Interviewer: The target is a BrnT family toxin from Sessilibacter corallicola: MSVEDLEFEWDEDKNTVNIFKHGIDFWDAIYIWSDPIRQERYDIEHSNSNEDRWQTIGVSRFGVLMVVYTDKVNFEESDIRIISARKAESHEVKQYQTMTYSNGAML

The starting nanobody, numbered sequentially rather than by an antibody scheme, is: QVQLVESGGGLVQAGDSLRLSCAASGRTSSLAAMAWFRQAPGKEREFVAAINARYGSTYYADSVRGRFTISKDNAKNTVNLRMNSLKSEDTAIYYCAASTQFNSNQVGLPSFYQYWGQGTQVTVSS

Backbone model:
């Protein structure tokens, strides 16, 4: 499934903060969903019965990004809500390149 | 936790079709990957097929590509394996597996999966 098949949303104020802090616009981050080897894991620490959070890593025109998102926003038609996006750290880039990002702490 | 229960195994003739089902229960919204593995007597457990539980992409072992189809019914939290053109070499115990992670390079590895069913026997006679 590619970026054209999904609907994205976010809080505009959070995107402004994200650009200031990380230099990444959420509009650019969504294109990691077109990465055929995008890797993801369930975020057990920040998920609860009302919200499933996910961590995903994929390549964009700005390099490898780490994106935190949630799906199933209440009363919205959107598929994905972006929470934060940043360039991957060097150890995360290594995990992406070796296809091991999904080996974090598990349930 | 997640529990997986397979069904649909049995004895069939070579050339027949068979449909296996895997019902998932518990915290199923945390699942990112589901798969089928199989183990024949005297052999190692081998990968059959996997599906991205969230986005639907599918992956197949070379030995079954074109004959087997994995699919997911989100409303029922079930994963199905439709097996066409069965051969005696397909005789095995078939296991359903699930993971809270997705990585296309690792979906064929048993160690990638945290949850396993008890298995269902498929026997293909000539």
């Amino acid at each position: 499934m590619s970026v054209e098949d999904l609907e994205f949303e976010w809080d505009e104020d959070k995107n402004t903060v994200n650009i200031f802090k990380h230099g990444i616009d959420f509009w650019d981050a969504i294109y990691i969903w077109s990465d055929p080897i995008r890797q993801e894991r369930y975020d057990i620490e920040h998920s609860n019965s009302n919200e499933d959070r996910w961590q995903t890593i994929g390549v964009s025109r700005f390099g490898v990004l780490m994106v935190v998102y949630t799906d199933k926003v209440n009363f919205e038609e959107s598929d994905i809500r972006i929470i934060s996006a940043r360039k991957a750290e060097s150890h995360e880039v290594k995990q992406y390149q070796t296809m091991t990002y999904s080996n974090g702490a598990m349930l | 936790q997640v529990q997986l229960v397979e069904s649909g195994g049995g004895l069939v003739q070579a050339g027949d079709s068979l449909r296996l089902s895997c019902a998932a229960s518990g915290r199923t919204s945390s699942l990112a990957a589901m798969a089928w593995f199989r183990q024949a007597p005297g052999k190692e457990r081998e990968f059959v097929a996997a599906i991205n539980a969230r986005y639907g992409s599918t992956y197949y072992a070379d030995s079954v590509r074109g004959r087997f189809t994995i699919s997911k019914d989100n409303a029922k939290n079930t994963v199905n394996l439709r097996m066409n053109s069965l051969k005696s070499e397909d005789t095995a115990i078939y296991y359903c597996a699930a993971s809270t992670q997705f990585n296309s390079n690792q979906v064929g590895l048993p160690s990638f999966y945290q949850y396993w069913g008890q298995g269902t026997q498929v026997t293909v006679s000539s």

Designer: All structures and binding changes here are computed predictions, not laboratory measurements.

Interviewer: Would you expect replacing the binder's Arg54 with Val, in CDR2, to help it engage the target?

Designer: No, it should hinder engagement severely. The arginine forms salt bridges with the target's Glu40 and Asp71, lies against its Trp54 and hydrogen-bonds to its Tyr69. With valine, no reliable binding arrangement emerges, presumably because a short, uncharged side chain cannot reach or complement that acidic pair.

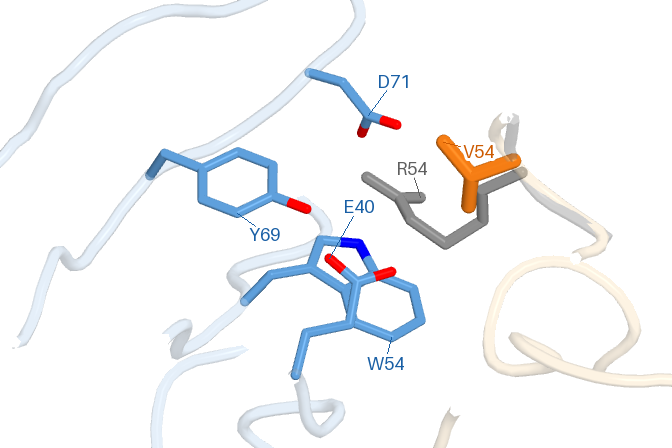
Arg54 to Val, overlaid on the earlier pose near the target's Glu40, Trp54, Tyr69 and Asp71, with the old side chain gray, the new one orange and target residues blue. Only one of the repeated predictions is pictured each time, with dashes for its possible hydrogen bonds; the description keeps to bonds found in a majority of the models.

Interviewer: Take Ser30 to Phe and Ala32 to Tyr in CDR1, with Gln101 to Thr in CDR3. Is that a stronger binder than the baseline, our best so far, or a weaker one?

Designer: A much weaker one, by prediction. Ser30 and Ala32 rest against the target's Tyr42 and Trp54, while Gln101 meets its Ser102, Asn103 and Met106. The variant has no dependable pose. Two new rings may crowd the aromatic surface, but no single replacement can be blamed.

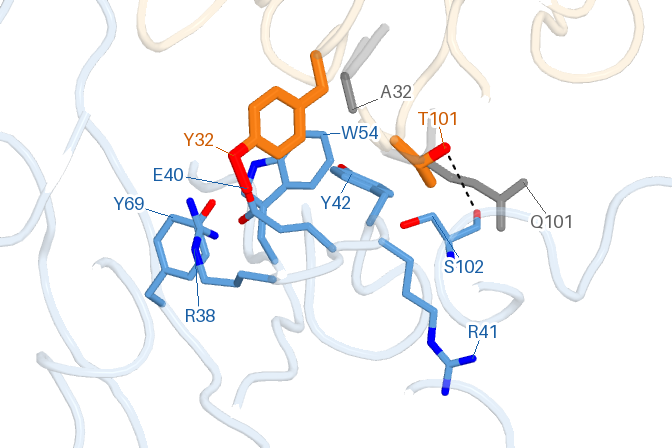
Gln101 to Thr and Ala32 to Tyr, with target residues including Arg41, Tyr42, Trp54 and Ser102.

Interviewer: Gln106 to Arg in CDR3: good idea or bad idea for binding?

Designer: Neither, really. Predicted binding holds steady. Glutamine hydrogen-bonds to the backbone of the target's Met99, whereas arginine only grazes Met99 and Thr100. That bond seems dispensable, and the starting design remains the baseline.

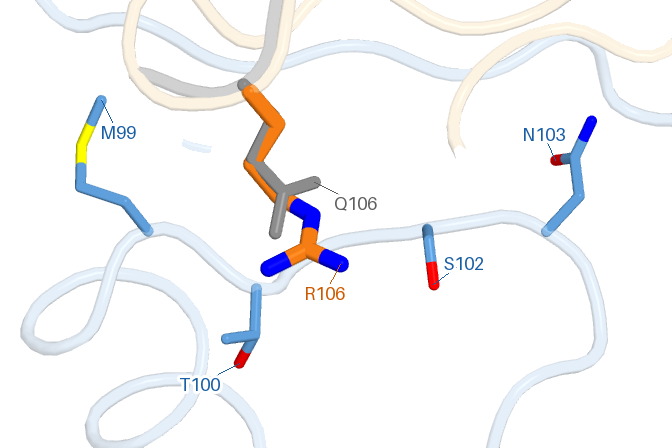
Gln106 to Arg beside the target's Met99 and Thr100.

Interviewer: Does Ser30 to Phe on its own leave binding intact?

Designer: No, it impairs modelled binding. Phenylalanine sits against the target's Tyr42 just as serine does, so the larger side chain gains no new partner. The contacts don't explain the loss, though the ring may fit awkwardly.

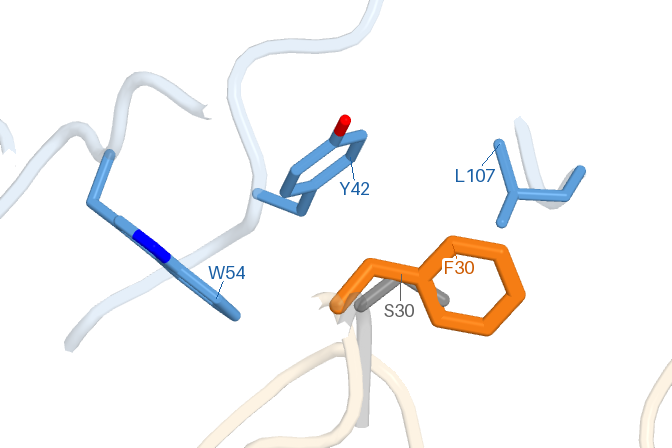
Ser30 to Phe near the target's Tyr42, Trp54 and Leu107.

Interviewer: Would you expect Gln101 to Glu to help engagement?

Designer: Yes, it should help. The pose shifts, and this residue leaves the target's Ser102, Asn103 and Met106 to lie against Arg41, on a strand. The binder's own Asn103 also loses its contacts with the target's Met99. A negative charge plausibly suits the neighboring arginine, although no salt bridge is predicted. Glu101 joins the baseline.

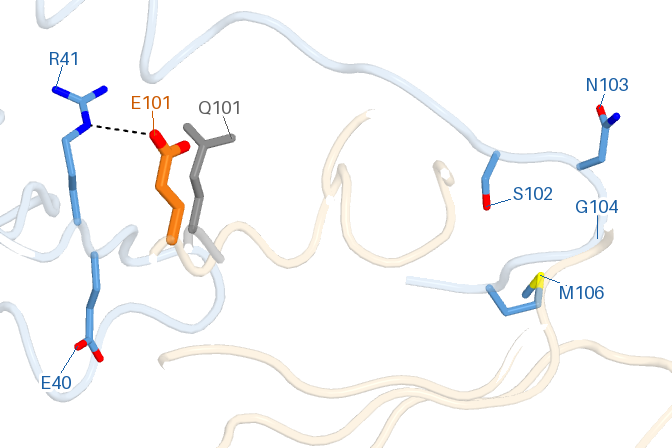
Gln101 to Glu, with the target's Arg41, Ser102, Asn103 and Met106.

Interviewer: Which better describes the Ser104 to Asn variant in CDR3, stronger or weaker than this baseline?

Designer: Weaker, the prediction says. Serine only brushes the target's Pro36 and Ile37. Asparagine presses against Ile37, while over in CDR2 the binder's Tyr55 loses contact with the target's Leu6. A larger polar group beside a hydrophobic residue may nudge the binder out of place, so serine stays.

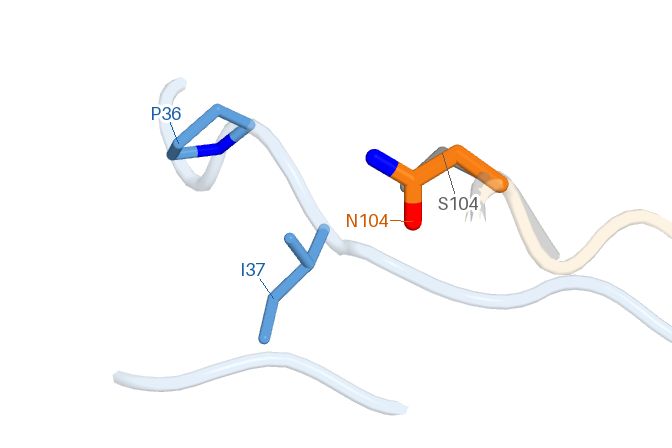
Ser104 to Asn next to the target's Pro36 and Ile37.

Interviewer: And Asn105 to Leu, next along the loop: good idea or bad?

Designer: Neither; computed binding is about the same. Asparagine leans on the target's Met99. Leucine instead meets its Ile37, Thr100 and Asn103, and the binder's Gln106 also reaches that asparagine. Touching more residues brings no evident benefit, and the baseline is unchanged.

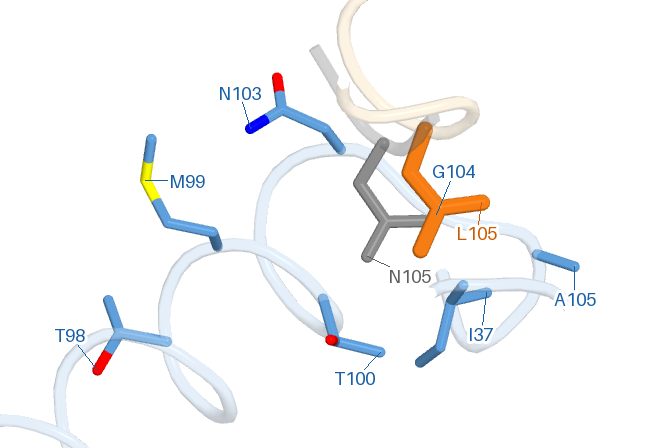
Asn105 to Leu among the target's Ile37, Met99, Thr100 and Asn103.

Interviewer: Does pairing Ser30 to Gly with Leu109 to Phe, in CDR3, leave binding intact?

Designer: No, it is predicted to suffer. Glycine gives up serine's close contact with the target's Tyr42, merely skimming that ring and Trp54. Phenylalanine keeps leucine's contact with the target's Thr100 and adds Ser102. A looser CDR1 could be the cost, but this step cannot separate the two replacements.

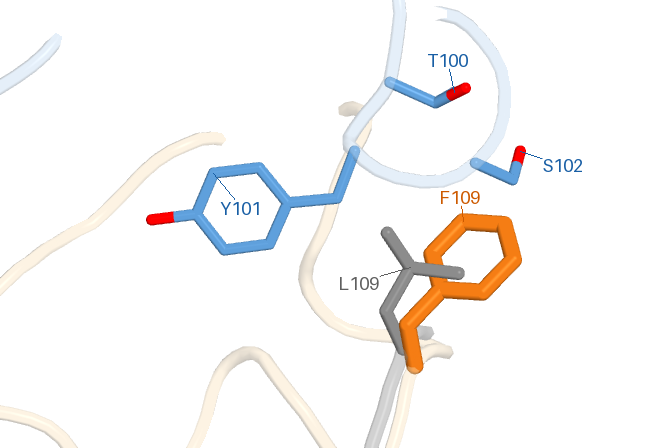
Leu109 to Phe by the target's Thr100, Tyr101 and Ser102.

Interviewer: Should Phe102 to Arg, in CDR3, help the binder engage?

Designer: No, it should hinder engagement badly. Phe102 makes a backbone-to-backbone hydrogen bond with the target's Glu40, on a strand. Arginine could in principle make the same bond, yet the model finds no trustworthy complex. My inference is that the ring helps hold the loop in shape for that pairing.

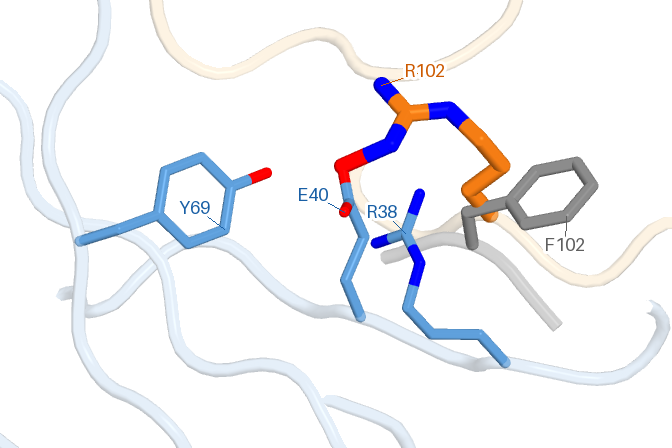
Phe102 to Arg near the target's Arg38, Glu40 and Tyr69.

Interviewer: With Asn105 to Arg and Pro110 to Glu, both in CDR3, is the binder stronger or weaker?

Designer: Stronger, as modelled. Arg105 keeps the contact with the target's Met99 and adds hydrogen bonds to the backbone of Tyr96 and Thr98, where a helix ends. The binder's Arg54 stops leaning on the target's Tyr69, and position 110 has no lasting contact either way. Arginine's long reach to backbone carbonyls is an attractive explanation, but the gain belongs to the pair. Both are carried forward.

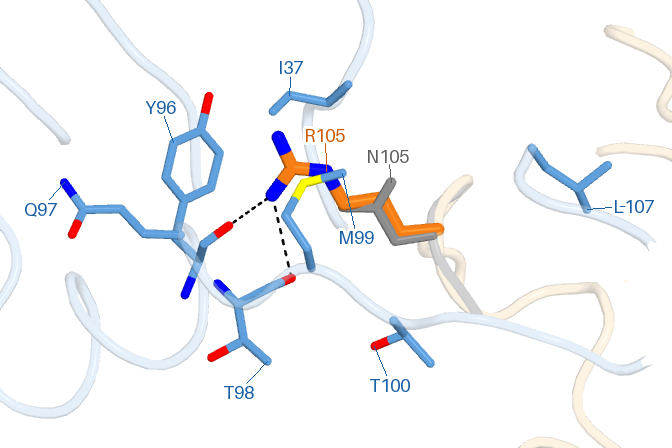
Asn105 to Arg alongside the target's Tyr96, Gln97, Thr98 and Met99.

Interviewer: Tyr55 to Phe and Ser57 to Gly in CDR2, plus Phe112 to Leu in CDR3: good idea or bad?

Designer: Good idea; predicted affinity rises. Tyrosine touches the target's Met1, Leu6 and Glu40 and hydrogen-bonds to Trp33. Phenylalanine loses that bond but nestles among Leu6, Trp33, Arg38, Glu40, Tyr69 and Ile80, and forms a backbone-to-backbone bond with Met1. Dropping the hydroxyl may let the ring settle into this largely hydrophobic pocket. Positions 57 and 112 have no persistent target contact before or after, but could matter indirectly. All three enter the baseline.

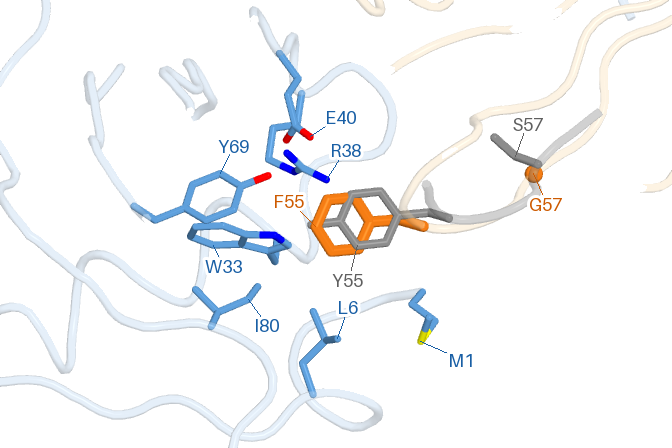
Tyr55 to Phe and Ser57 to Gly, with target residues including Met1, Leu6, Trp33, Tyr69 and Ile80.

Interviewer: Does the binder's Arg54 to Tyr leave binding intact?

Designer: No, the predicted damage is large, and no convincing pose remains. Tyrosine can lie against rings and donate a hydrogen bond, so it might imitate arginine's contacts with the target's Trp54 and Tyr69. Like valine, though, it cannot form salt bridges with Glu40 and Asp71, which suggests the charge matters.

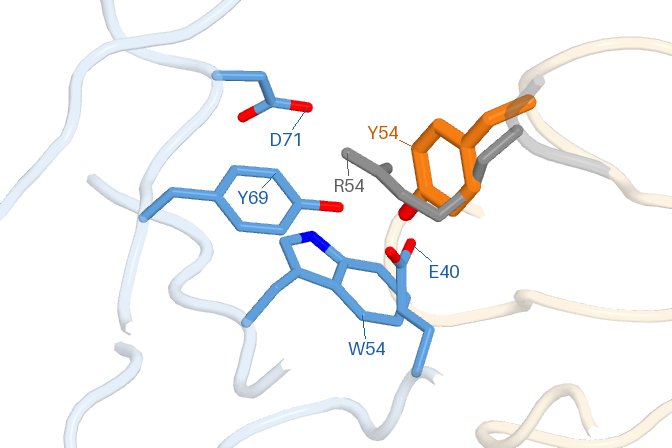
Arg54 to Tyr, superimposed on the earlier pose beside the target's Glu40, Trp54, Tyr69 and Asp71.

Interviewer: Would you expect Arg54 to Glu, Phe55 to Trp and Arg105 to Thr together to help?

Designer: No, they should greatly hinder engagement. The binder is no longer placed with any certainty. Glutamate would face the target's acidic Glu40 and Asp71, tryptophan might overfill the pocket by Trp33, and threonine is probably too short for arginine's bonds to the backbone of Tyr96 and Thr98. Charge reversal fits the earlier losses at position 54, but each replacement's share is unknown.

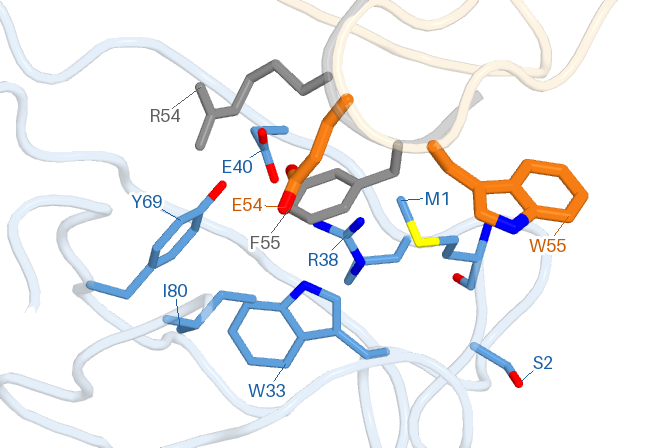
Phe55 to Trp and Arg54 to Glu, laid onto the earlier pose near the target's Met1, Trp33, Glu40 and Tyr69.

Interviewer: Is the variant with the binder's Thr100 to Ser, in CDR3, stronger or weaker?

Designer: Neither; it is expected to bind equivalently. Both residues make the same backbone-to-backbone hydrogen bond with the target's Tyr42, so threonine's extra methyl appears to matter little. The baseline keeps threonine.

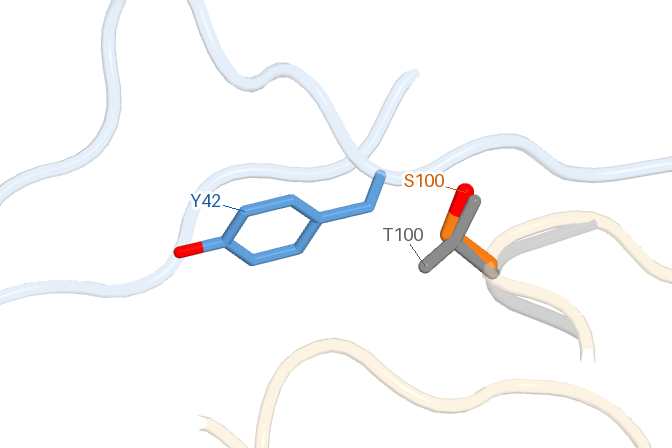
Thr100 to Ser beside the target's Tyr42.

Interviewer: How about Gly56 to Asp in CDR2, good or bad for binding?

Designer: Good; computed affinity rises. Glycine has no consistent target contact, whereas aspartate rests against the target's Met1 and hydrogen-bonds to its backbone. That is the start of the chain, where a positively charged amino group could favor an acid. Elsewhere, the binder's Arg105 gains a bond to the backbone of the target's Gln97, and Phe55 loses touch with Tyr69. Asp56 goes into the baseline.

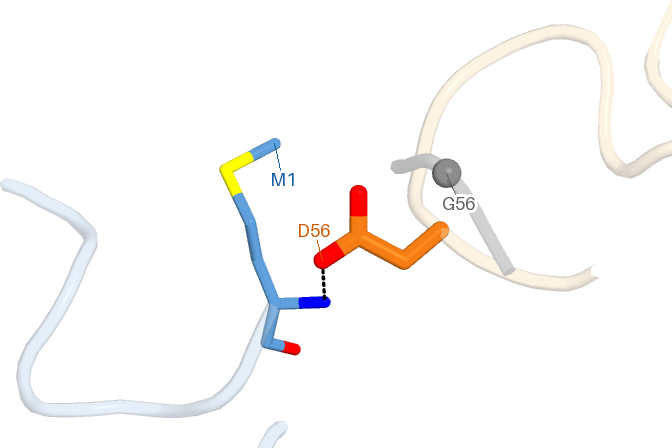
Gly56 to Asp next to the target's Met1.

Interviewer: Do the CDR3 replacements Asn103 to Tyr, Arg105 to Leu and Gly108 to Ser leave binding intact?

Designer: No, they sharply impair it in the model. Tyrosine keeps asparagine's contact with the target's Gln39 and adds Met99. Leucine trades arginine's bonds to the backbone of Gln97 and Thr98 for contacts with the target's Ile37 and Asn103, and serine loses glycine's faint touch on Ser102. Beyond these sites, the binder's Arg54 loses its salt bridge to Glu40, and Leu109 leaves the target's Thr100. The disturbance seems to spread across the interface, with no one replacement isolated as its cause.

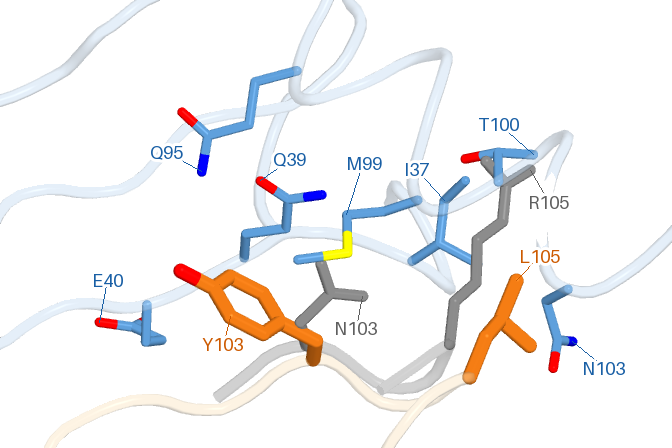
Arg105 to Leu and Asn103 to Tyr, with target residues including Ile37, Gln39, Met99 and Asn103.

Interviewer: Would you expect Ala32 to Ile, Phe102 to Leu and Gly108 to Asn to improve engagement?

Designer: No, it should get far worse, with no credible docked structure. In the baseline, Ala32 sits against the target's Trp54, Phe102 pairs with the backbone of Glu40, and Gly108 just reaches Ser102. Added bulk at the two small positions, or loss of the ring, could each be responsible.

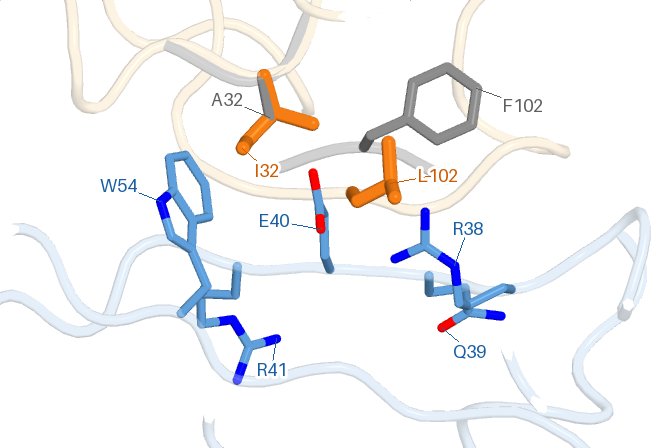
Phe102 to Leu and Ala32 to Ile, overlaid on the earlier pose by the target's Glu40, Arg41 and Trp54.

Interviewer: Ser30 to Tyr with Phe102 to Lys: a stronger binder or a weaker one?

Designer: Far weaker, by prediction. Without a settled pose, neither serine's contact with the target's Tyr42 nor the backbone bond to Glu40 can be counted on. The replacements resemble phenylalanine at 30 and arginine at 102, each unfavorable alone, so both may contribute.

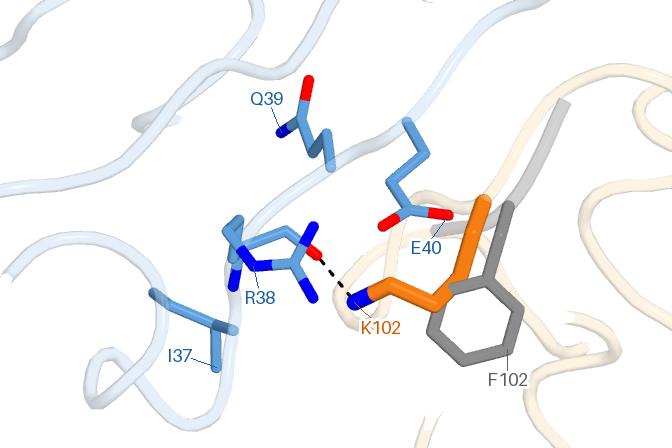
Phe102 to Lys near the target's Ile37, Arg38, Gln39 and Glu40.

Interviewer: Which design comes out best overall?

Designer: The baseline from step 15, carrying Tyr55 to Phe, Gly56 to Asp, Ser57 to Gly, Gln101 to Glu, Asn105 to Arg, Pro110 to Glu and Phe112 to Leu. It is predicted to bind far better than the start, with a confidently modelled interface.

Its sequence is: QVQLVESGGGLVQAGDSLRLSCAASGRTSSLAAMAWFRQAPGKEREFVAAINARFDGTYYADSVRGRFTISKDNAKNTVNLRMNSLKSEDTAIYYCAASTEFNSRQVGLESLYQYWGQGTQVTVSS

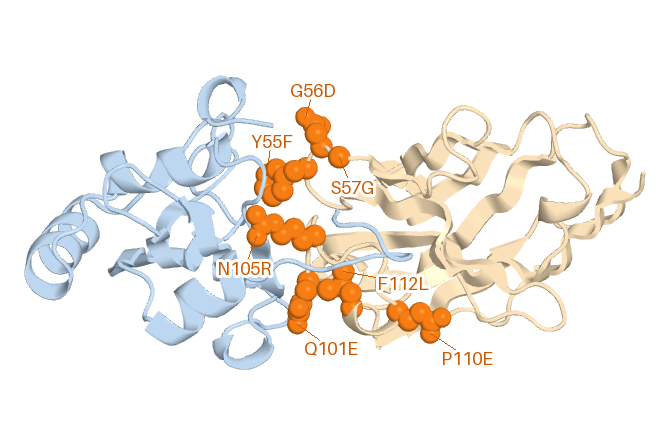
The whole final complex, with the target pale blue, the binder pale orange and side chains that differ from the start as orange spheres.

Interviewer: What does this target want from a binder?

Designer: In CDR2, the predictions favor arginine at 54, bridging the target's Glu40 and Asp71, and aspartate at 56 beside its Met1. Phenylalanine at 55 appears to suit the pocket around the target's Leu6, Trp33 and Ile80, though it arrives with other replacements.

In CDR3, they favor backbone pairing with the target's Glu40 and Tyr42, through phenylalanine at 102 and threonine or serine at 100. Between those, glutamate at 101 suits the target's Arg41. Arginine at 105 reaches the backbone of the target's Gln97 and Thr98, although its benefit is not isolated.

In CDR1, they favor keeping Ser30 and, less certainly, Ala32 against the target's Tyr42 and Trp54, while the binder's Arg27 and Ser29 engage the target's Asp52.

They argue against removing the positive charge at binder position 54, swapping the ring at 102 for a basic side chain, putting rings at 30 or enlarging Ser104 to asparagine. Extra contacts alone do not reliably improve predicted binding.